User: Which surface of this cold shock protein from Pseudomonadota does my 88-residue minibinder cover?

Target: MSMGTVKWFNATKGFGFIQPDDGGKDVFVHISAVERAGLGTLREGQKISYEIVADRRSGKSAADNLRSAG

Starting binder: SAAERRQRLKNIVMDAFFDLLKGATKEEQEALVKGDEKALDKLLKKIMKILKKRAKGFDPKEVKRLAKAILDSMRQSGFFAIFFDMLQ

Computed backbone of the complex, before any changes:
Amino acid sequence: MSMGTVKWFNATKGFGFIQPDDGGKDVFVHISAVERAGLGTLREGQKISYEIVADRRSGKSAADNLRSAG
Amino acid sequence: SAAERRQRLKNIVMDAFFDLLKGATKEEQEALVKGDEKALDKLLKKIMKILKKRAKGFDPKEVKRLAKAILDSMRQSGFFAIFFDMLQ
């Protein structure tokens, strides 16, 4: 369980970035994770909890299991 | 609003990145995935040339800071590997 702030997100492009609260590397988030969480979209500055998981398509790390913390 | 204006600028910058990255050669793709500083600097220079036209009406210093911030997020997140994999 990680906490972060949405740095940028675009629903048309279908992805964004989360800045971790602990100062770690920015994390990629795909819109499919946003949809699975029932959030619709993300906004810059939104506080969000997430888990870092391997993306099945690419095998690269991405945010999933999102939950709005604000 | 200021927040809407900033979001619009971010989208302009991101669109410009997409256009450049779609045209990247295999060598450029590999260098960006590896985090080659020369490749990152070259990409930043190319994006700023495009943004002179596309981001007219915005403060050029703000545009550059945002482009650098987005590029840093791409580098940190492993975005290039994900993006170029999607193009195949």

Reply: It covers a sheet face bearing the target's aromatic Trp8, Phe15, Phe17 and Phe28, bordered by charged residues, using binder helices 1, 4 and 5. The structures and every effect on binding described here are computed predictions, not measurements.

User: Binder Ser73 hydrogen-bonds to target Lys7 and Asp26 and touches Phe17. Does p.Ser73Trp improve affinity?

Reply: No, predicted affinity drops sharply. The binder can no longer be placed reliably, perhaps because an indole overfills this polar spot.

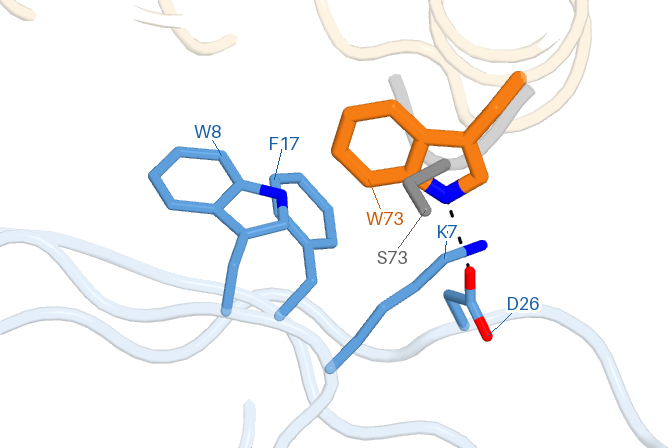
The p.Ser73Trp edit, old side chain gray and new orange, with target Lys7, Trp8, Phe17 and Asp26 in blue. Each close-up shows one of several predicted models, with close polar atoms joined by dashes; the description keeps to bonds found in a majority of the models.

User: In helix 1, Asn11 hydrogen-bonds to target Asn10, and Phe18 lies against target Lys13 and Phe15. Do p.Asn11Asp and p.Phe18His together make a better or worse binder?

Reply: A better one, as modelled, and it becomes the current lead. Asp11 makes a backbone hydrogen bond with target Asn10, His18 keeps both neighbours, and binder Leu66, Ala69 and Ile70 reach target Trp8, though binder Arg6 and Lys10 each lose a polar contact. This variant cannot separate the edits' contributions.

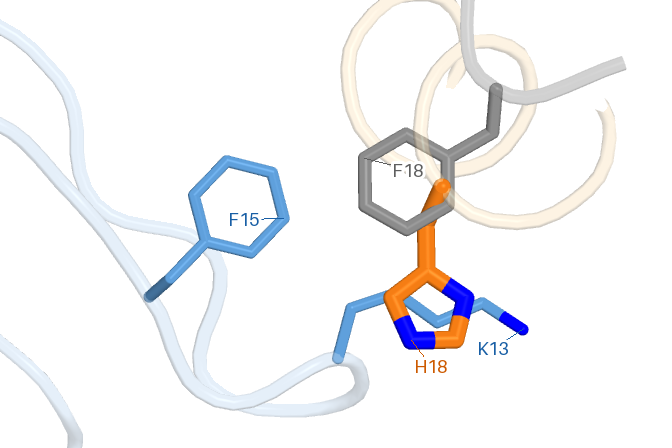
The p.Phe18His edit with target Lys13 and Phe15.

User: Binder Asp15 now hydrogen-bonds to target Asn10 and touches Lys13. Would p.Asp15Leu help or hurt?

Reply: Hurt, by prediction. Leucine touches target Thr12 and Lys13, which probably cannot replace the hydrogen bond and negative charge.

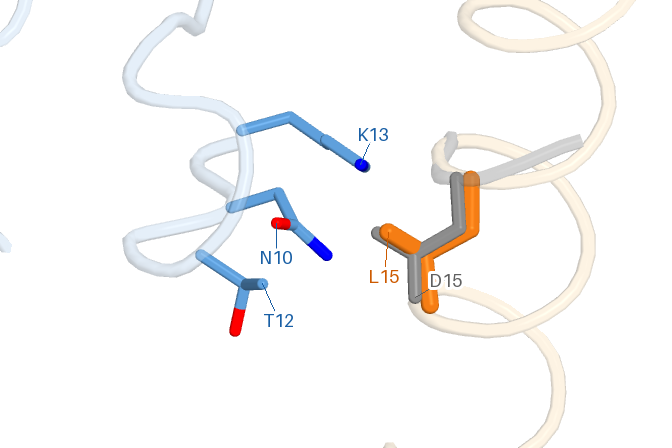
The p.Asp15Leu edit with target Asn10, Thr12 and Lys13.

User: Ala69 in helix 4 rests on target Trp8. Describe how the p.Ala69Glu variant binds compared with the current lead.

Reply: It is predicted to bind more weakly. Glutamate only grazes target Lys7, while binder Leu66 leaves target Trp8 and binder His18 leaves target Phe15. A charge seems ill-suited to this nonpolar patch.

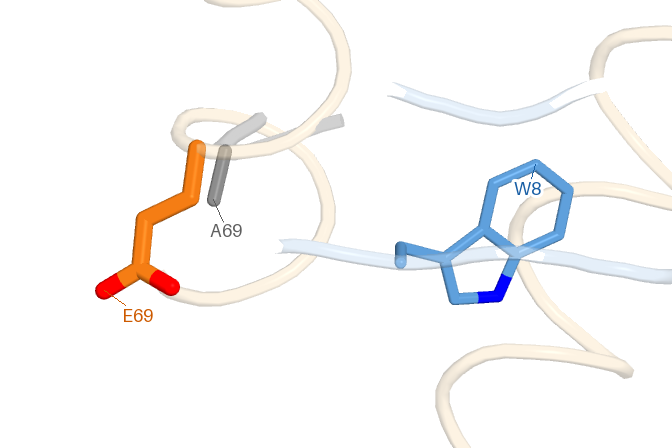
The p.Ala69Glu edit with target Trp8.

User: Binder Ser77 meets target Phe17, Val27 and Phe28. What's p.Ser77Thr likely to do to binding?

Reply: Diminish it, the prediction says. Threonine trades target Phe28 for Asp26, suggesting that its extra methyl shifts a close fit.

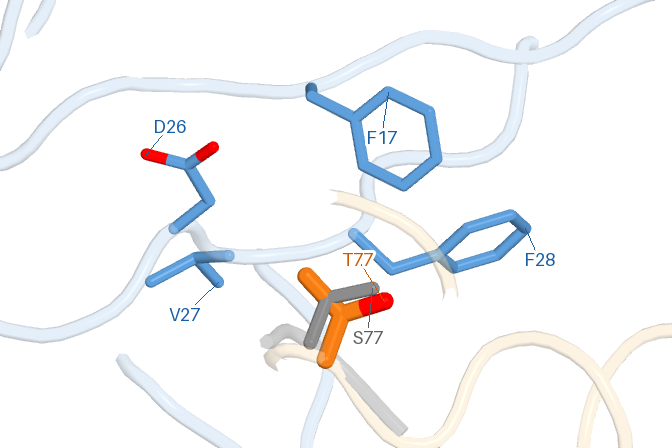
The p.Ser77Thr edit with target Phe17, Asp26, Val27 and Phe28.

User: Lys10 in helix 1 lies against target Trp8 and forms a salt bridge with Glu44. Does p.Lys10His improve affinity?

Reply: Yes, predicted affinity improves greatly, making this the current lead. Histidine touches both residues without the bridge. Binder Arg6 regains its own bridge to target Glu44, and binder Gln7 hydrogen-bonds to the target's Phe9 backbone. A shorter, mostly neutral side chain may seat the helix better.

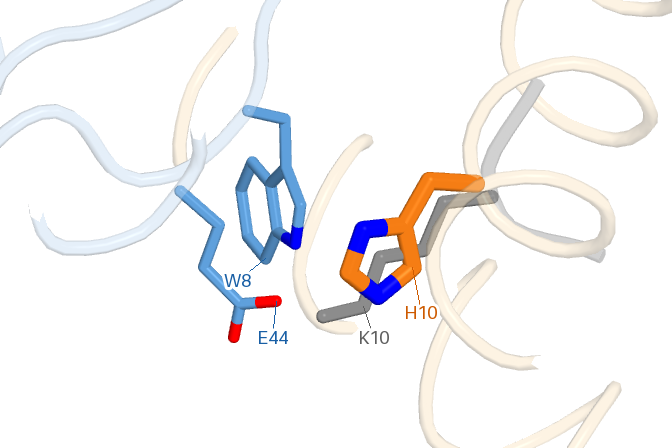
The p.Lys10His edit with target Trp8 and Glu44.

User: Binder Asp11 has that backbone hydrogen bond with target Asn10. Does reverting it, p.Asp11Asn, make a better or worse binder?

Reply: A much worse one, as computed. Asparagine still bonds to target Asn10, but binder Gln7 and Met14 lose target Phe9, and binder His10 loses target Glu44. Aspartate appears to matter in its own right, perhaps by positioning helix 1.

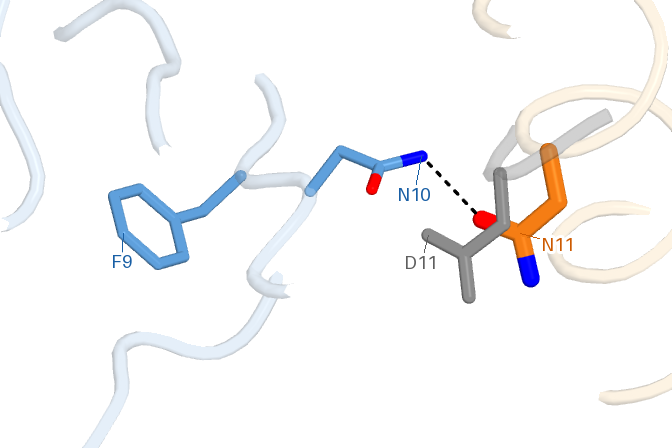
The p.Asp11Asn edit with target Phe9 and Asn10.

User: Would p.Asp15Gln, at the binder position touching target Asn10 and Lys13, help or hurt?

Reply: It is predicted to hurt badly, and no dependable bound arrangement emerges. Taken with leucine, this suggests the site prefers a short, negative side chain.

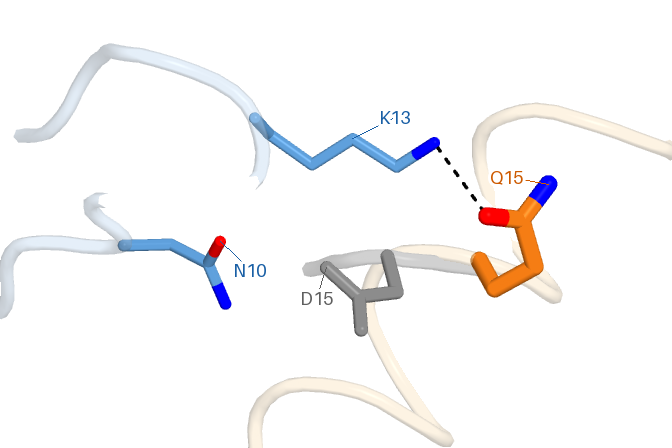
The p.Asp15Gln edit with target Asn10 and Lys13.

User: Binder His10 touches target Trp8 and Glu44, while binder Asp15 bonds to target Asn10. How does a variant with p.His10Tyr and p.Asp15Pro compare with the current lead?

Reply: Its modelled binding is far weaker, and its placement is uncertain. Proline may distort helix 1 while removing the charge, but tyrosine's share is unknown.

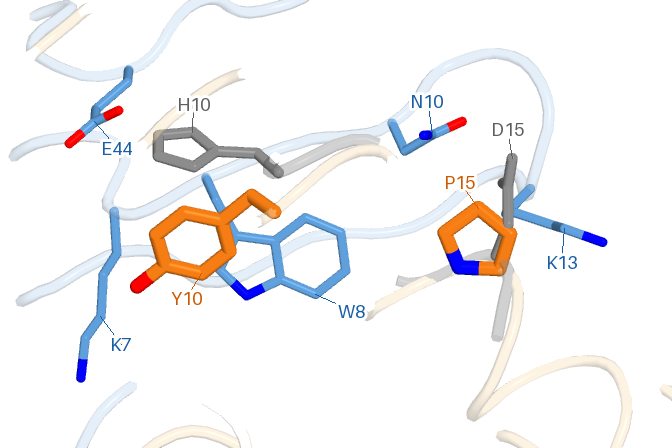
The p.His10Tyr and p.Asp15Pro edits with target Lys7, Trp8, Asn10, Lys13 and Glu44.

User: Binder His18 sits against target Lys13 and Phe15. What's p.His18Tyr likely to do?

Reply: It is expected to diminish binding greatly. Tyrosine keeps only target Lys13, and binder Gln7, His10 and Asp11 lose contacts, although binder Asp15 gains a salt bridge to that lysine. The larger ring may displace the helix.

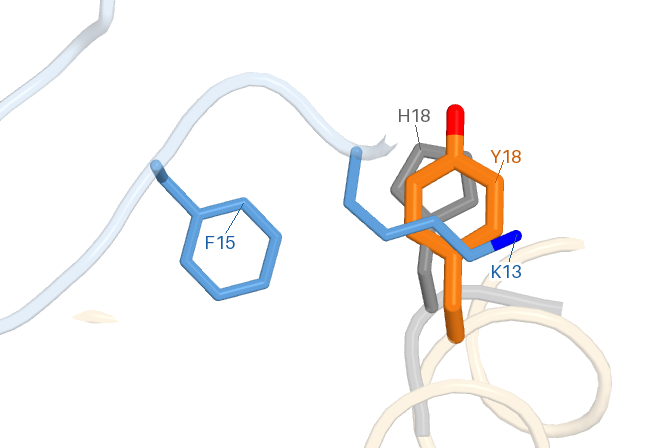
The p.His18Tyr edit with target Lys13 and Phe15.

User: Returning to binder His10, beside target Trp8 and Glu44, does p.His10Arg improve affinity?

Reply: No, computed affinity drops. Arginine keeps both neighbours and forms a salt bridge with target Glu44, but binder Gln7 loses its hydrogen bond. As with lysine, a long, positive side chain seems to cost more than its bridge repays.

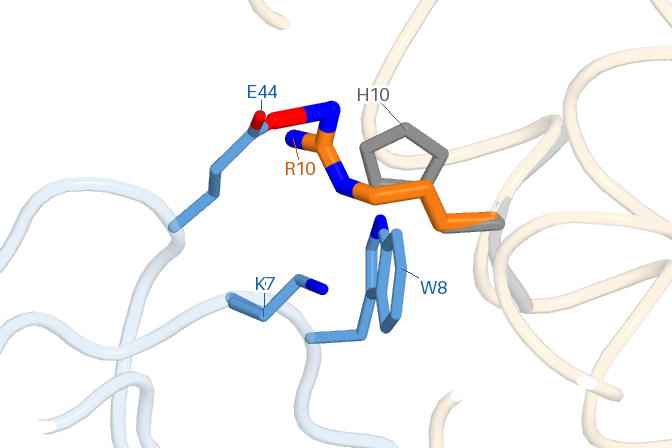
The p.His10Arg edit with target Lys7, Trp8 and Glu44.

User: In helix 5, Ile82 contacts target Phe28, Asp55 and Lys60. Binder Asp85 touches target Arg57 and bonds to the Ser58 backbone, close to the like-charged Asp55. Do p.Ile82His and p.Asp85Ser make a better or worse binder?

Reply: A worse one, by prediction. His82 adds hydrogen bonds to target Asp55, Ser58 and Ser61, while Ser85 sheds both the repulsion and the backbone bond. Helix 1 contacts also rearrange. These changes don't clearly explain the decline or implicate either edit alone.

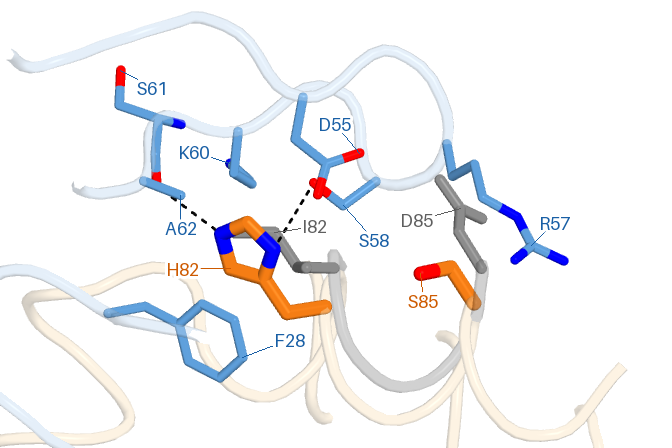
The p.Ile82His and p.Asp85Ser edits with target residues including Phe28, Asp55, Arg57, Ser58 and Lys60.

User: Binder Ser73 bonds to target Lys7 and Asp26, and binder Met74 covers target Phe15 and Phe17. Would p.Ser73Asp with p.Met74Glu help or hurt?

Reply: Hurt severely, as modelled, leaving no trustworthy complex. Aspartate might repel target Asp26, and glutamate might bury a charge against the rings; either could be responsible.

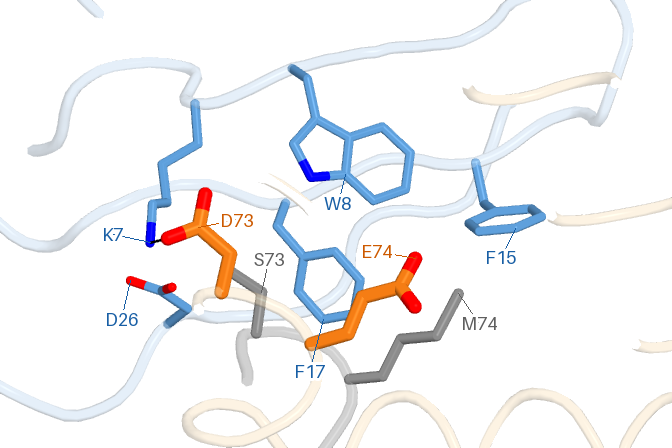
The p.Ser73Asp and p.Met74Glu edits with target Lys7, Trp8, Phe15, Phe17 and Asp26.

User: Met14 in helix 1 nestles among target Trp8, Phe9, Asn10 and Phe15. Describe how the p.Met14Ser variant binds.

Reply: Far more weakly than the current lead, by prediction. Serine touches target Trp8 and hydrogen-bonds to Asn10 but misses both phenylalanines, and binder Leu66 and Ala69 leave that tryptophan. Methionine's nonpolar bulk probably holds this cluster together.

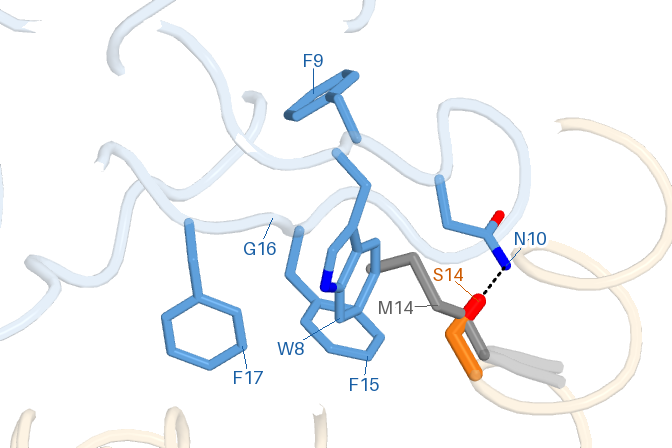
The p.Met14Ser edit with target residues including Trp8, Phe9, Asn10 and Phe15.

User: Ala81 in helix 5 touches target Lys60. What's p.Ala81Tyr likely to do?

Reply: Sharply diminish predicted binding. Tyrosine instead meets target Ser58 and bonds to the Arg57 backbone, while binder Gln7, His10 and Ile82 lose contacts. Its bulk may tilt the binder.

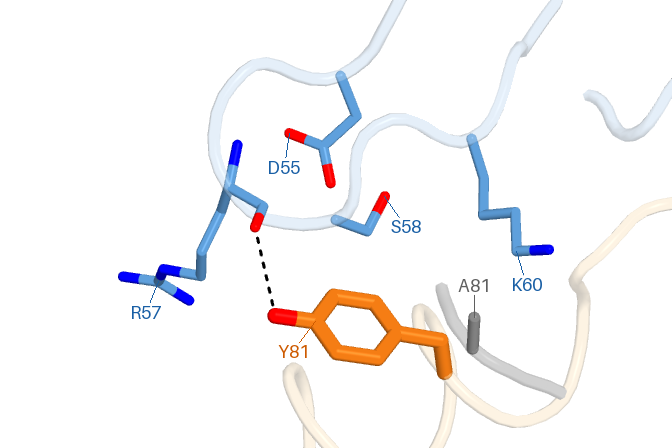
The p.Ala81Tyr edit with target Asp55, Arg57, Ser58 and Lys60.

User: Binder His10 still rests against target Trp8 and Glu44. Does p.His10Ile improve affinity?

Reply: Yes, predicted affinity improves, and this variant becomes the current lead. Isoleucine has the same neighbours, so contacts alone don't explain the gain. Its nonpolar surface may suit the tryptophan better.

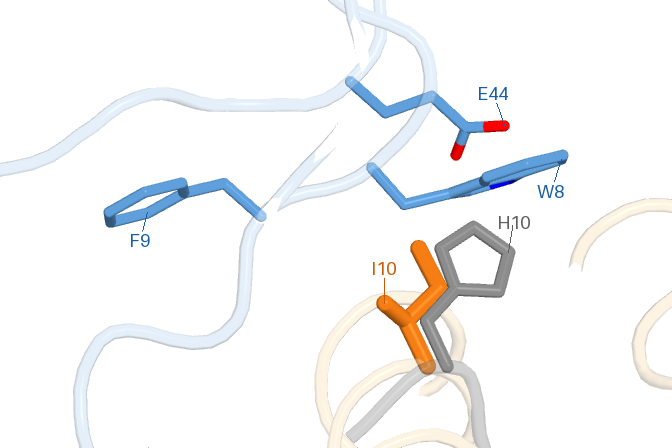
The p.His10Ile edit with target Trp8, Phe9 and Glu44.

User: Which design ranks highest overall?

Reply: The one carrying p.Lys10Ile, p.Asn11Asp and p.Phe18His. Its interface is confidently modelled, and its predicted binding far exceeds the starting binder's.

Final binder: SAAERRQRLIDIVMDAFHDLLKGATKEEQEALVKGDEKALDKLLKKIMKILKKRAKGFDPKEVKRLAKAILDSMRQSGFFAIFFDMLQ

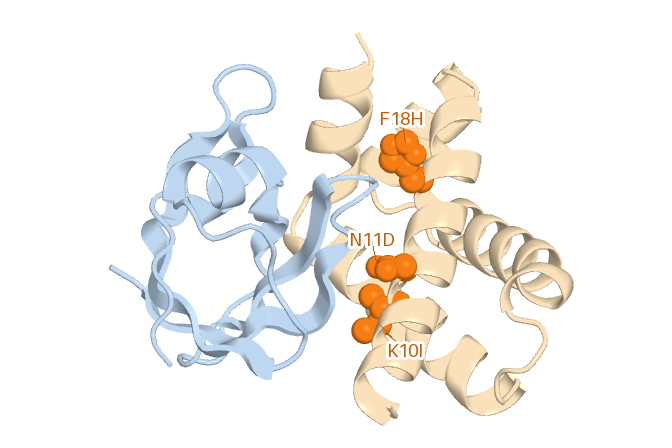
The final complex, target pale blue and binder pale orange, with side chains that differ from the start as orange spheres.

User: What does this target want from a binder?

Reply: The predictions favor nonpolar cover for its aromatic face. Binder Ile10, Met14, Leu66, Ala69 and Ile70 surround target Trp8, while binder Met74, Phe79 and Ile82 cover the phenylalanines, though not all were varied individually.

At the rim, they favor binder aspartates at 11 and 15 near target Asn10, histidine over tyrosine at 18, and small side chains at binder Ser73, Ser77 and Ala81. They disfavor long, positive residues at binder position 10, acidic ones against the aromatic patch, shrinking Met14, and extra bulk where the proteins fit closely, even when it adds a hydrogen bond.